Side-chain edits in a minibinder for a TetR-family regulator

The binder covers a largely helical surface of a TetR-family transcriptional regulator from Gracilibacillus, where aromatic and other nonpolar side chains lie among polar ones.

Target sequence: MAARRAVEQELTRQMIIDVAHELFVEEGYQNVSMRKIARSLGYSHGAIYYHFKNKADLLTAMVDQDFAMINNEIDKLDHLNMKNEEKLRQLLLGYIQFGVNHKHHYEVMFMIRDKEVNSHTMESPNKSYYRFSKKVAELTNNQLPVTVIWSVFLMLHGFVAQYCRTDQSYENIRGLAETHVHLILRAINN

Starting binder, 63 residues: MSEEDRILAELLADPEIPEAAREFVKDLEAMKGTYLGNLLRPIIVRLFYEQQKRKKRERRAAA

Predicted starting complex, target first:
């Protein structure tokens, strides 16, 4: 029997986020609508709006999950038996890997403006920057000025911005990323 | 007046603030000219304020 399975599982925010993430990765932010997401899930357009007010609200929730993943990877550094300099190297490489592996989310968070996204996304980027900045300060014994940490961030952002609008994988550009991070680390150690 | 502008005005009113910190306040103003700068300026200003407050306590403890 080809009966519908709609009553077996209630539509959840996470189901919507997961499908939207796949569609944004495959087609890009501008080409994905709430209606398309609903069709992919087999639910009504109205069912999607029960969970998210608009596309920007949905995108903000997806980005919050991605930054939670990065924050978890940062926290894992505390459990590693390695020197702070190597932990810092892993943090900076991890930033680049995140940006290249989450191109569409990175682009929307840092490179495209949208009124609805800005109201939610500005809080999420600020929280992530705070966590990043505090971790860098910790790993450098609180010796780096805020201005230097900002420059480190800009160097990472510039690298990711160069490659996030390409079809390059992180594996393809790993050598370039390692060279870039090595240069950053030499600069802040002097 | 934004919260960030109030924080920076408080710092600039302190006659003991180092010249390098006064120069960075000008740099923070320049951040308003870009999307990324506008996006992250609020938290960077607060981090800068925290750092200047800590440095002031350290200078007074050393004296």
């Amino acid at each position: 029997m080809a009966a519908r399975r709609a009553v077996e599982q209630e539509l959840t925010r996470q189901m919507i986020i997961d499908v939207a993430h796949e569609l944004f990765v495959e087609e890009g932010y501008q080409n994905v609508s709430m209606r398309k997401i609903a069709r992919s899930l087999g639910y009504s357009h109205g069912a999607i709006y029960y969970h998210f007010k608009n596309k920007a609200d949905l995108l903000t929730a997806m980005v919050d999950q991605d930054f939670a993943m990065i924050n978890n990877e940062i926290d894992k550094l505390d459990h590693l038996n390695m020197k702070n300099e190597e932990k810092l190297r892993q943090l900076l490489l991890g930033y680049i890997q995140f940006g290249v592996n989450h191109k569409h989310h990175y682009e929307v968070m840092f490179m495209i403006r949208d009124k609805e996204v800005n109201s939610h996304t500005m809080e999420s980027p600020n929280k992530s920057y705070y966590r990043f900045s505090k971790k860098v300060a910790e790993l450098t014994n609180n010796q780096l000025p805020v201005t230097v940490i900002w420059s480190v961030f800009l160097m990472l952002h510039g690298f990711v911005a160069q490659y996030c609008r390409t079809d390059q994988s992180y594996e393809n550009i790993r050598g370039l990323a390692e060279t870039h991070v090595h240069l950053i680390l030499r600069a802040i150690n002097n | 007046m934004s919260e960030e502008d109030r924080i920076l005005a408080e710092l600039l009113a302190d006659p003991e603030i180092p010249e390098a910190a006064r120069e960075f306040v000008k740099d923070l103003e320049a951040m308003k000219g870009t999307y990324l700068g506008n996006l992250l300026r609020p938290i960077i200003v607060r981090l800068f304020y925290e750092q200047q407050k800590r440095k002031k306590r350290e200078r007074r403890a050393a004296a």

The binder's third helix makes most of the contact, with help from the second. All structures and effects on binding described here come from computation, and none from experiment. Each mutant is built on the best design so far, called the baseline, and compared with it. Edited residues always belong to the binder.

1. The edits are methionine 31 to leucine and leucine 40 to threonine. Met31, in the second helix, rests on target Trp150, while Leu40, in the third, lies against target Pro125, Tyr129, Trp150 and Phe153. In this mutant, the binder's predicted hold on the target is weaker. No reliable placement emerges. Both edits shorten a side chain beside Trp150, but their effects cannot be separated here.

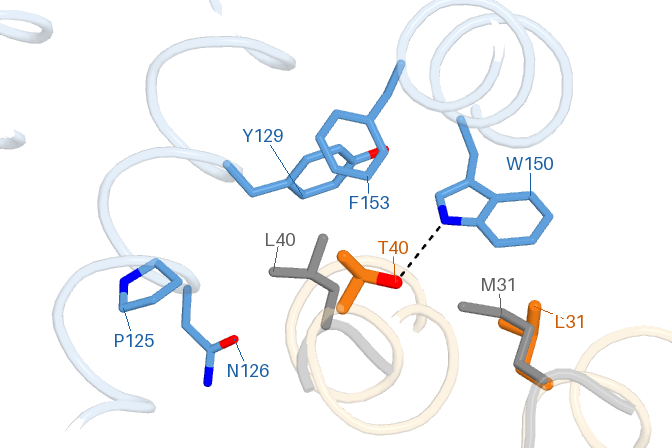
Leucine 40 to threonine and methionine 31 to leucine near target Tyr129, Trp150 and Phe153, with old side chains gray, new ones orange and target residues blue. The close-ups each come from a single predicted structure, whose polar contacts are dashed; some don't hold up in repeat predictions, and the text doesn't count them.

2. Aspartate 27, a second-helix residue with no consistent target contact, is changed to phenylalanine. Placed in the baseline, the edit shifts predicted binding unfavorably. The new ring does reach target Trp150, so the added contact fails to explain the result.

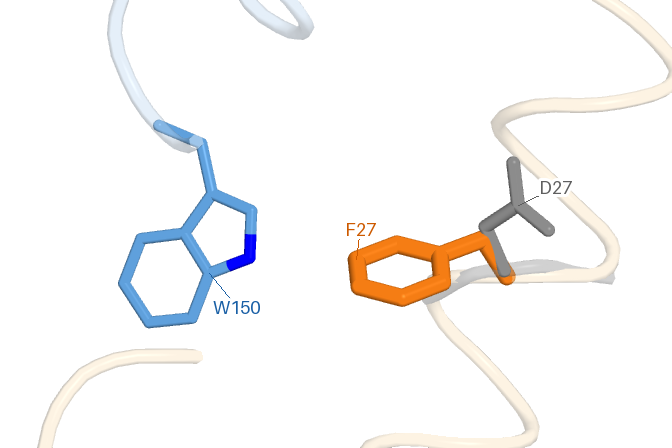
Aspartate 27 to phenylalanine beside target Trp150.

3. Proline 42, in the third helix, only grazes target Asn126. Introduce proline 42 to asparagine and the prediction is a large decline in binding. The model cannot place this mutant with confidence, and so light an original contact does not account for the size of the loss.

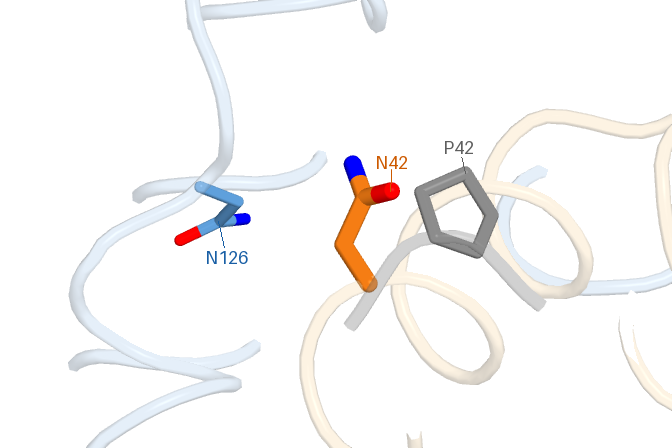
Proline 42 to asparagine beside target Asn126.

4. Leucine 40 to threonine, at the target's Tyr129, Trp150 and Phe153, is paired with arginine 41 to lysine, at a position with no lasting target contact. Set against the baseline, the mutant is predicted to bind less well. Its position on the target is uncertain. Lysine preserves the positive charge, which makes threonine the likelier cause.

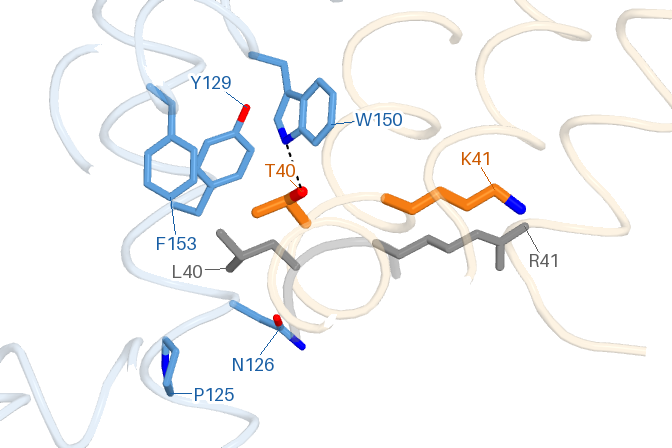
Leucine 40 to threonine and arginine 41 to lysine, with target Pro125, Tyr129, Trp150 and Phe153.

5. Aspartate 27 to phenylalanine is combined with leucine 40 to threonine; of the old residues, only the leucine steadily touches the target. If we introduce both, we see much looser predicted binding. No dependable pose results, and the costs of the two edits may be accumulating.

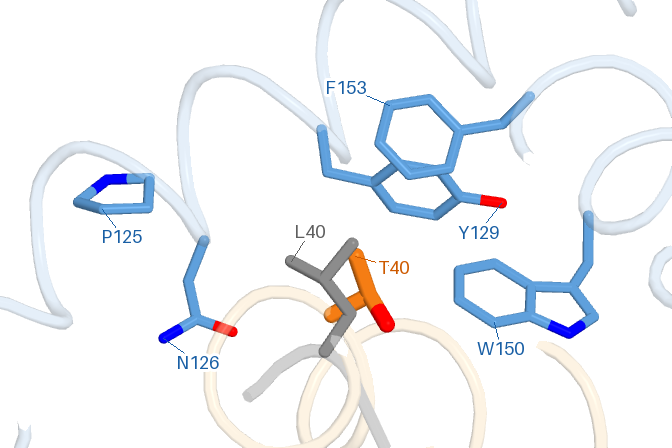
Leucine 40 to threonine near target Pro125, Tyr129, Trp150 and Phe153.

6. Leucine 40 to threonine is made alone, replacing the side chain that meets target Pro125 and the neighboring aromatic rings. The mutant's computed hold on the target is weaker, and its placement is unresolved. This edit is therefore enough to harm the starting design, plausibly because a short, polar side chain fills the site poorly in this arrangement of the helix.

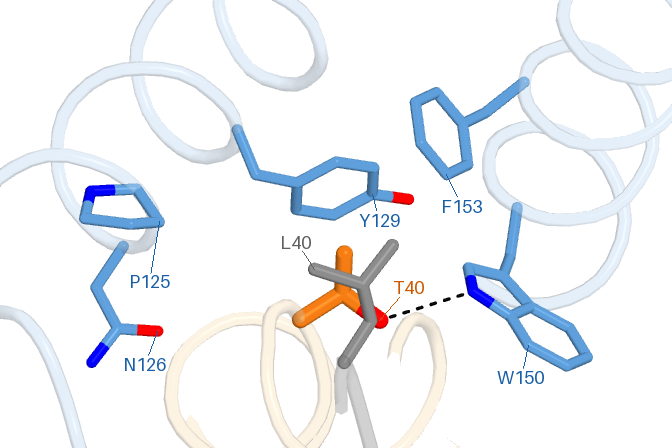
Leucine 40 to threonine among target Tyr129, Trp150 and Phe153.

7. The edits are leucine 36 to methionine and proline 42 to valine. Leu36, in the third helix, contacts target Phe110, Trp150, Phe153 and His157, and Pro42 brushes target Asn126. In the baseline, the pair moves predicted binding in an unfavorable direction. The binder shifts, leaving Met36 with only Trp150 and setting Val42 against target Asn126 and Tyr129. Binder Leu39 gains aromatic contacts, but binder Met31 leaves Trp150 and binder Tyr35 loses its hydrogen bonds to target Asn118 and the Ile112 backbone. Those losses probably outweigh the gains, though either edit could be responsible.

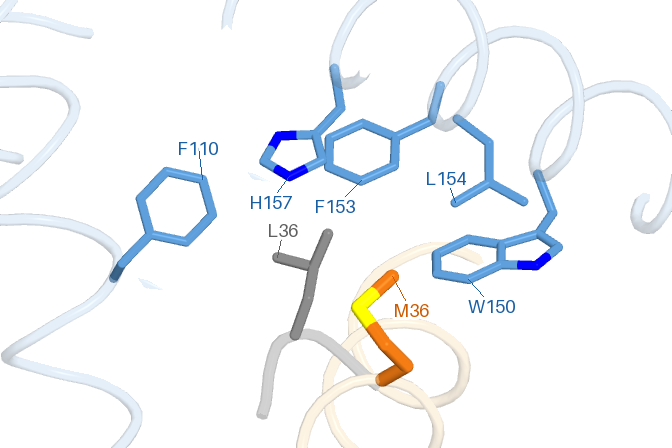
Leucine 36 to methionine near target Phe110, Trp150, Phe153 and His157.

8. Leucine 40 to isoleucine puts an isomer against target Pro125, Tyr129, Trp150 and Phe153. Introduce it and the computed result is a decline in binding, with no trustworthy pose. Isoleucine is similarly hydrophobic but, like threonine, branches next to the backbone, suggesting that shape matters here in the starting design.

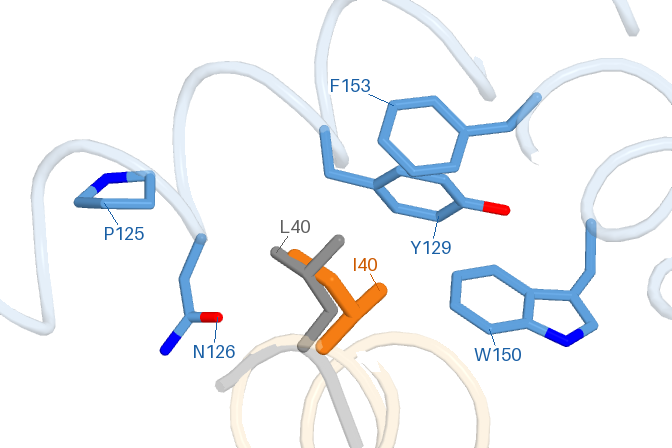
Leucine 40 to isoleucine among target Pro125, Tyr129, Trp150 and Phe153.

9. Leucine 40 to isoleucine is joined by leucine 47 to phenylalanine, farther along the third helix, where the leucine leans on target Tyr129 and Tyr130. Compared with the baseline, this mutant's predicted binding is far inferior. The model settles on no clear placement. The drop exceeds that for isoleucine alone, hinting that a rigid ring crowds the tyrosines.

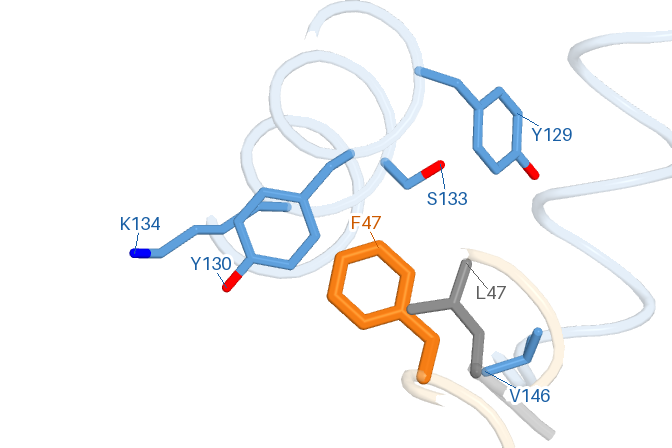
Leucine 47 to phenylalanine near target Tyr129, Tyr130 and Ser133.

10. Isoleucine 43, in the third helix, lies against target Asn126, Tyr129 and Tyr130, and its backbone hydrogen-bonds to Asn126. If we introduce isoleucine 43 to glycine, we see tighter predicted binding. Glycine scarcely meets those residues, but binder Pro42 now rests on Asn126, Arg46 on Tyr130 and Leu47 on target Ser133. Binder Leu47 gives up Tyr129, and binder Gln51 loses target Val146. Removing the side chain may let the helix settle differently, offsetting glycine's usual cost to helix stability. This mutant becomes the baseline.

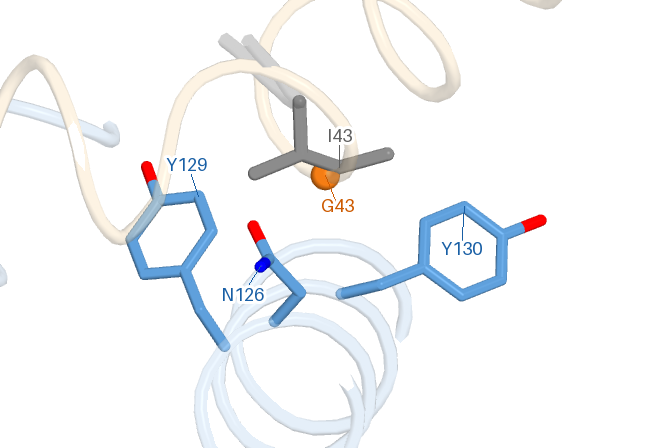
Isoleucine 43 to glycine opposite target Asn126, Tyr129 and Tyr130.

11. Proline 42, now seated on target Asn126, is changed to leucine. In this mutant, the modelled hold on the target is weaker. Leucine keeps the contact, and the backbones of binder residues 42 and 43 gain hydrogen bonds to Asn126, while binder Leu39 loses target Met122. The contacts offer no clear explanation.

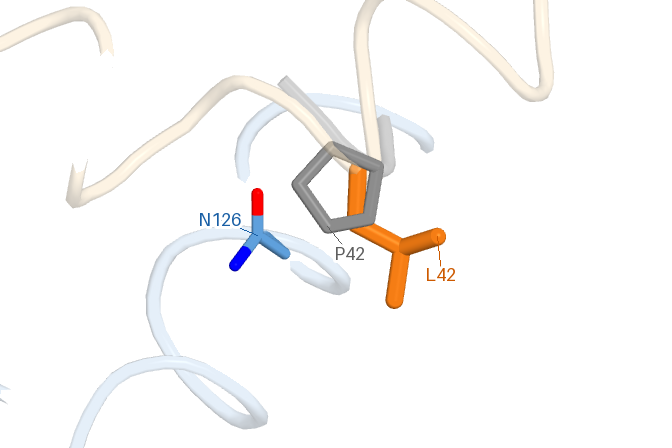
Leucine 42 in place of proline beside target Asn126.

12. Leucine 39 to phenylalanine accompanies leucine 40 to isoleucine. Leu39 touches target Met122 and Pro125, with a backbone hydrogen bond to Asn126, and Leu40 retains its original partners. Placed in the baseline, these edits shift predicted binding very unfavorably. Phe39 extends to target Phe67, Met109 and Phe110 but drops the hydrogen bond, which the Ile40 backbone takes up. Ile40 lacks the Pro125 contact, and binder Leu36 loses target His157. The ring may displace its neighbors, although neither edit is isolated on this baseline.

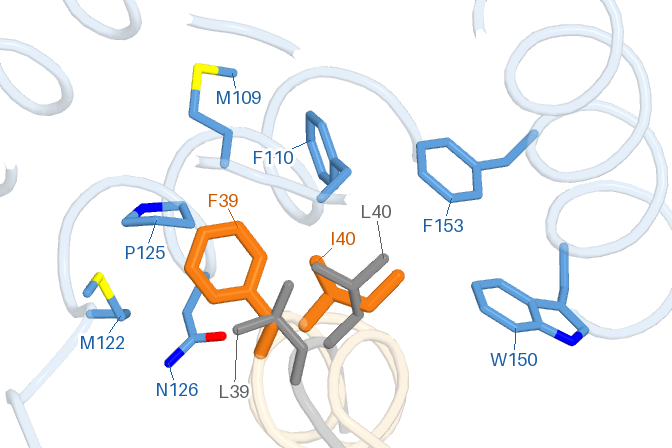
Leucine 39 to phenylalanine and leucine 40 to isoleucine, with target Phe110, Met122, Pro125 and Trp150.

13. The edits are leucine 40 to phenylalanine, facing the target's aromatic cluster, and glycine 43 to proline, where contact with target Asn126, Tyr129 and Tyr130 is faint. Introduce them and the prediction is essentially no shift in binding. Phe40 adds target Phe110, and Pro43 presses on Asn126 and both tyrosines. However, binder Pro42 leaves Asn126 and binder Tyr35 loses its bond to the target Ile112 backbone. Gains and losses may cancel, and the baseline stands.

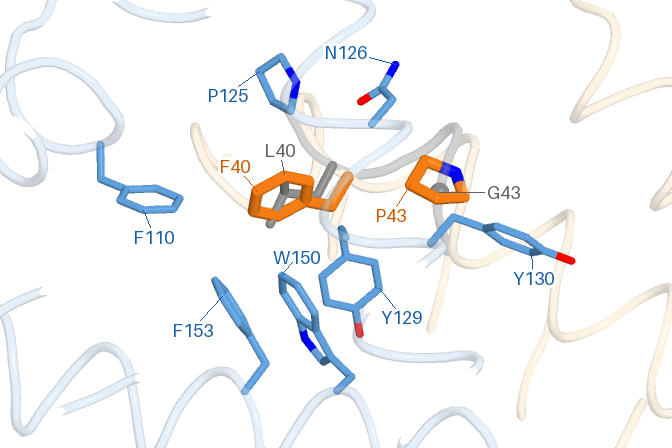
Leucine 40 to phenylalanine and glycine 43 to proline, with target Phe110, Asn126, Tyr129 and Trp150.

14. Isoleucine 17 to leucine, in a loop without steady target contact, is paired with leucine 40 to threonine, facing target Pro125, Tyr129, Trp150 and Phe153. The mutant is set against the baseline, and its predicted binding is superior. Leu17 also makes no steady contact. Thr40 gives up Pro125 but keeps the aromatic partners and hydrogen-bonds to Trp150. The binder Asn38 backbone bonds to target Asn126, binder Ile44 reaches target Val146, and binder Tyr35 switches its hydrogen bond from the target backbone at Ile112 to that at Met109. Threonine harmed the starting design, so Gly43 may have allowed it a better fit, but a contribution from Leu17 cannot be excluded. Both edits are carried forward.

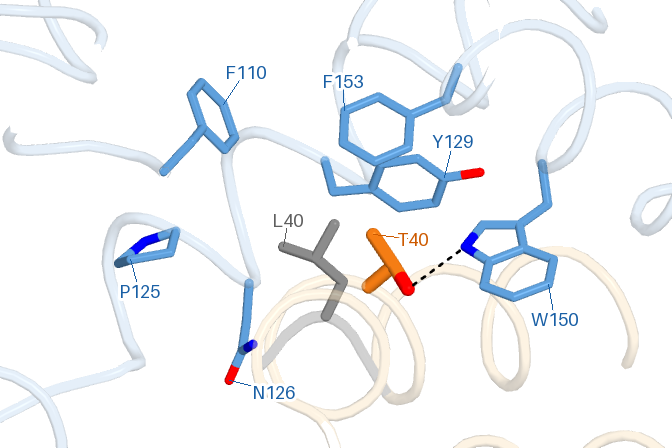
Leucine 40 to threonine near target Tyr129, Trp150 and Phe153.

15. The edits are threonine 40 to histidine, at the residue hydrogen-bonded to target Trp150, and arginine 46 to leucine, at a third-helix residue lying along target Tyr130. If we introduce them, we see much looser computed binding. His40 touches Pro125 and the aromatic cluster without that hydrogen bond, and Leu46 retains Tyr130. Binder Leu36 loses target Phe153, and the backbones of binder Asn38 and Leu39 release target Asn126. The lost polar contacts may explain the decline, which cannot be assigned to either edit.

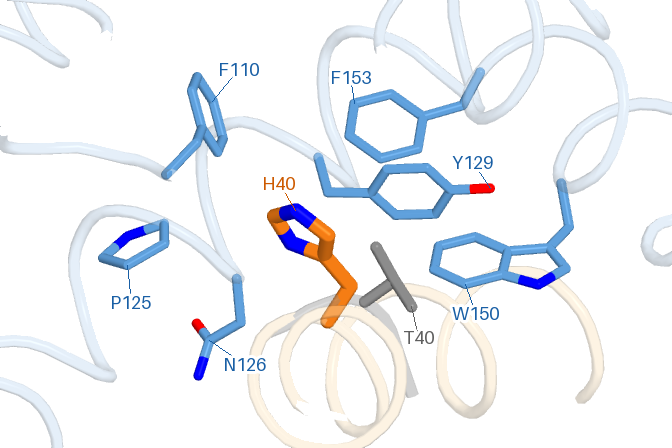
Threonine 40 to histidine near target Pro125, Tyr129, Trp150 and Phe153.

16. Proline 18 to alanine comes with leucine 39 to methionine. Pro18, in the second helix, has no regular target contact, whereas Leu39 meets target Phe110, Met122 and Pro125 and bonds to Asn126 through its backbone. In this mutant, the predicted hold on the target is stronger. Met39 preserves all of these and also reaches target Phe153, perhaps because its chain is long and flexible. Binder Leu36 gains target Leu154, binder Asp27 replaces Phe24 against target Thr147, and binder Asn38 loses its bond to Asn126. Ala18 makes no steady contact but could affect the fold, so the credit remains undivided. Both edits enter the baseline.

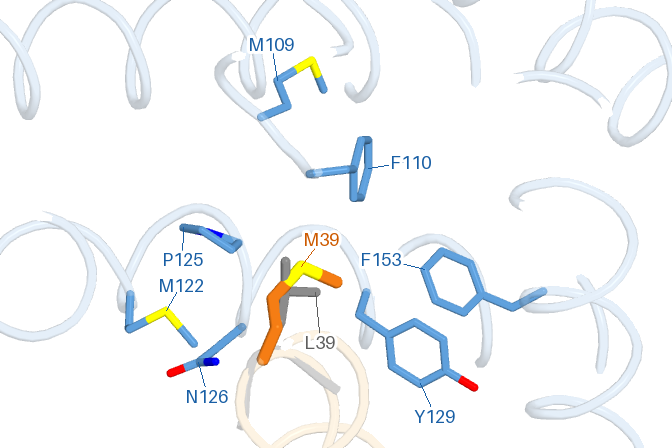
Leucine 39 to methionine among target Phe110, Met122, Pro125 and Phe153.

17. Proline 42, resting on target Asn126, is changed to histidine. Placed in the baseline, the edit leaves predicted binding about where it was. His42 keeps the contact, and new backbone hydrogen bonds link binder residues 39, 41 and 42 to Asn126. Meanwhile, binder Met39 loses its packing with target Phe153, and Thr40 with target Trp150. The exchange appears roughly even, and proline is retained.

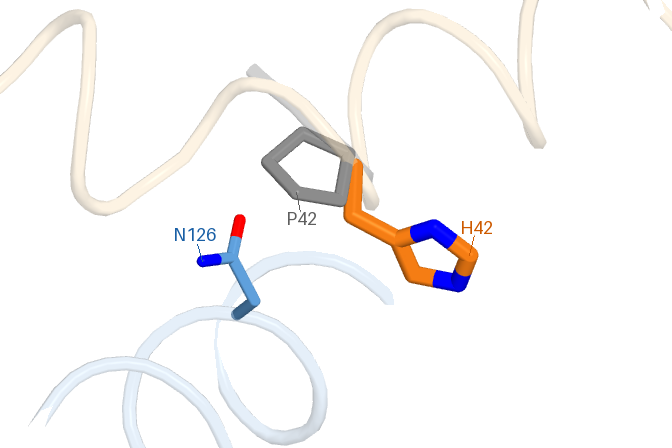
Proline 42 to histidine beside target Asn126.

18. The edits are tyrosine 35 to tryptophan and methionine 39 to aspartate. Tyr35, in the third helix, contacts target Phe110, Arg113, Asn118 and Met122 and bonds to the Met109 backbone; Met39 spans target Phe110, Met122, Pro125 and Phe153. Introduce both and the prediction is a steep decline in binding. Trp35 keeps only Arg113, adding a hydrogen bond from its own backbone. Asp39 forms a salt bridge with Arg113 and touches Met122, but neither new residue reaches Phe110, and binder Thr40 loses its packing with target Trp150. The salt bridge seems poor compensation for the lost nonpolar contact, although the edits are not separated.

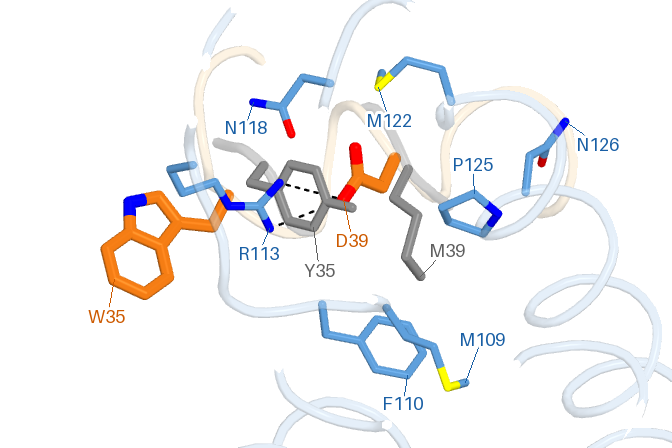
Methionine 39 to aspartate and tyrosine 35 to tryptophan, with target Phe110, Arg113, Asn118 and Met122.

The best design overall is mutant 16, which carries Leu17, Ala18, Met39, Thr40 and Gly43. It is predicted to bind far better than the starting design, with a confidently modelled interface.

Final binder: MSEEDRILAELLADPELAEAAREFVKDLEAMKGTYLGNMTRPGIVRLFYEQQKRKKRERRAAA

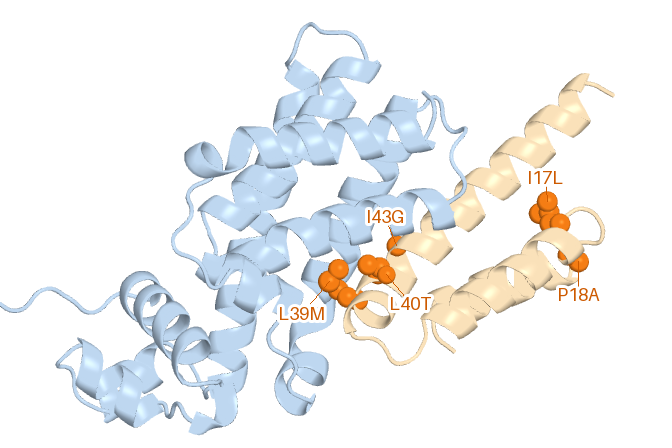
The final complex, with the target pale blue, the binder pale orange and side chains that differ from the start shown as orange spheres.

The predictions favor a helix that covers the target's Phe110, Tyr129, Trp150 and Phe153 with closely fitted, mostly nonpolar side chains. In the best design, binder Tyr35 combines ring packing with a hydrogen bond to the target backbone, Leu36 meets target Phe153, Leu154 and His157, and flexible Met39 spans Phe110 to Phe153. Binder Met31 and Ile44 flank target Trp150. Glycine is preferred to isoleucine at binder position 43, and position 40 depends on context: leucine is favored in the starting design, while threonine bonds to Trp150 once Gly43 and Leu17 are present. Farther along, binder Leu47 covers target Ser133, Ala137 and Val146, and binder Glu50 pairs with target Lys134.

The predictions discourage phenylalanine at binder position 27 and asparagine or leucine at 42, where histidine is merely tolerated. With less certainty, because they appear only in paired edits, they also argue against a ring at 39 or 47, a charge at 39, tryptophan at 35 and histidine at 40. Added bulk or an extra contact is not in itself expected to strengthen binding to this surface.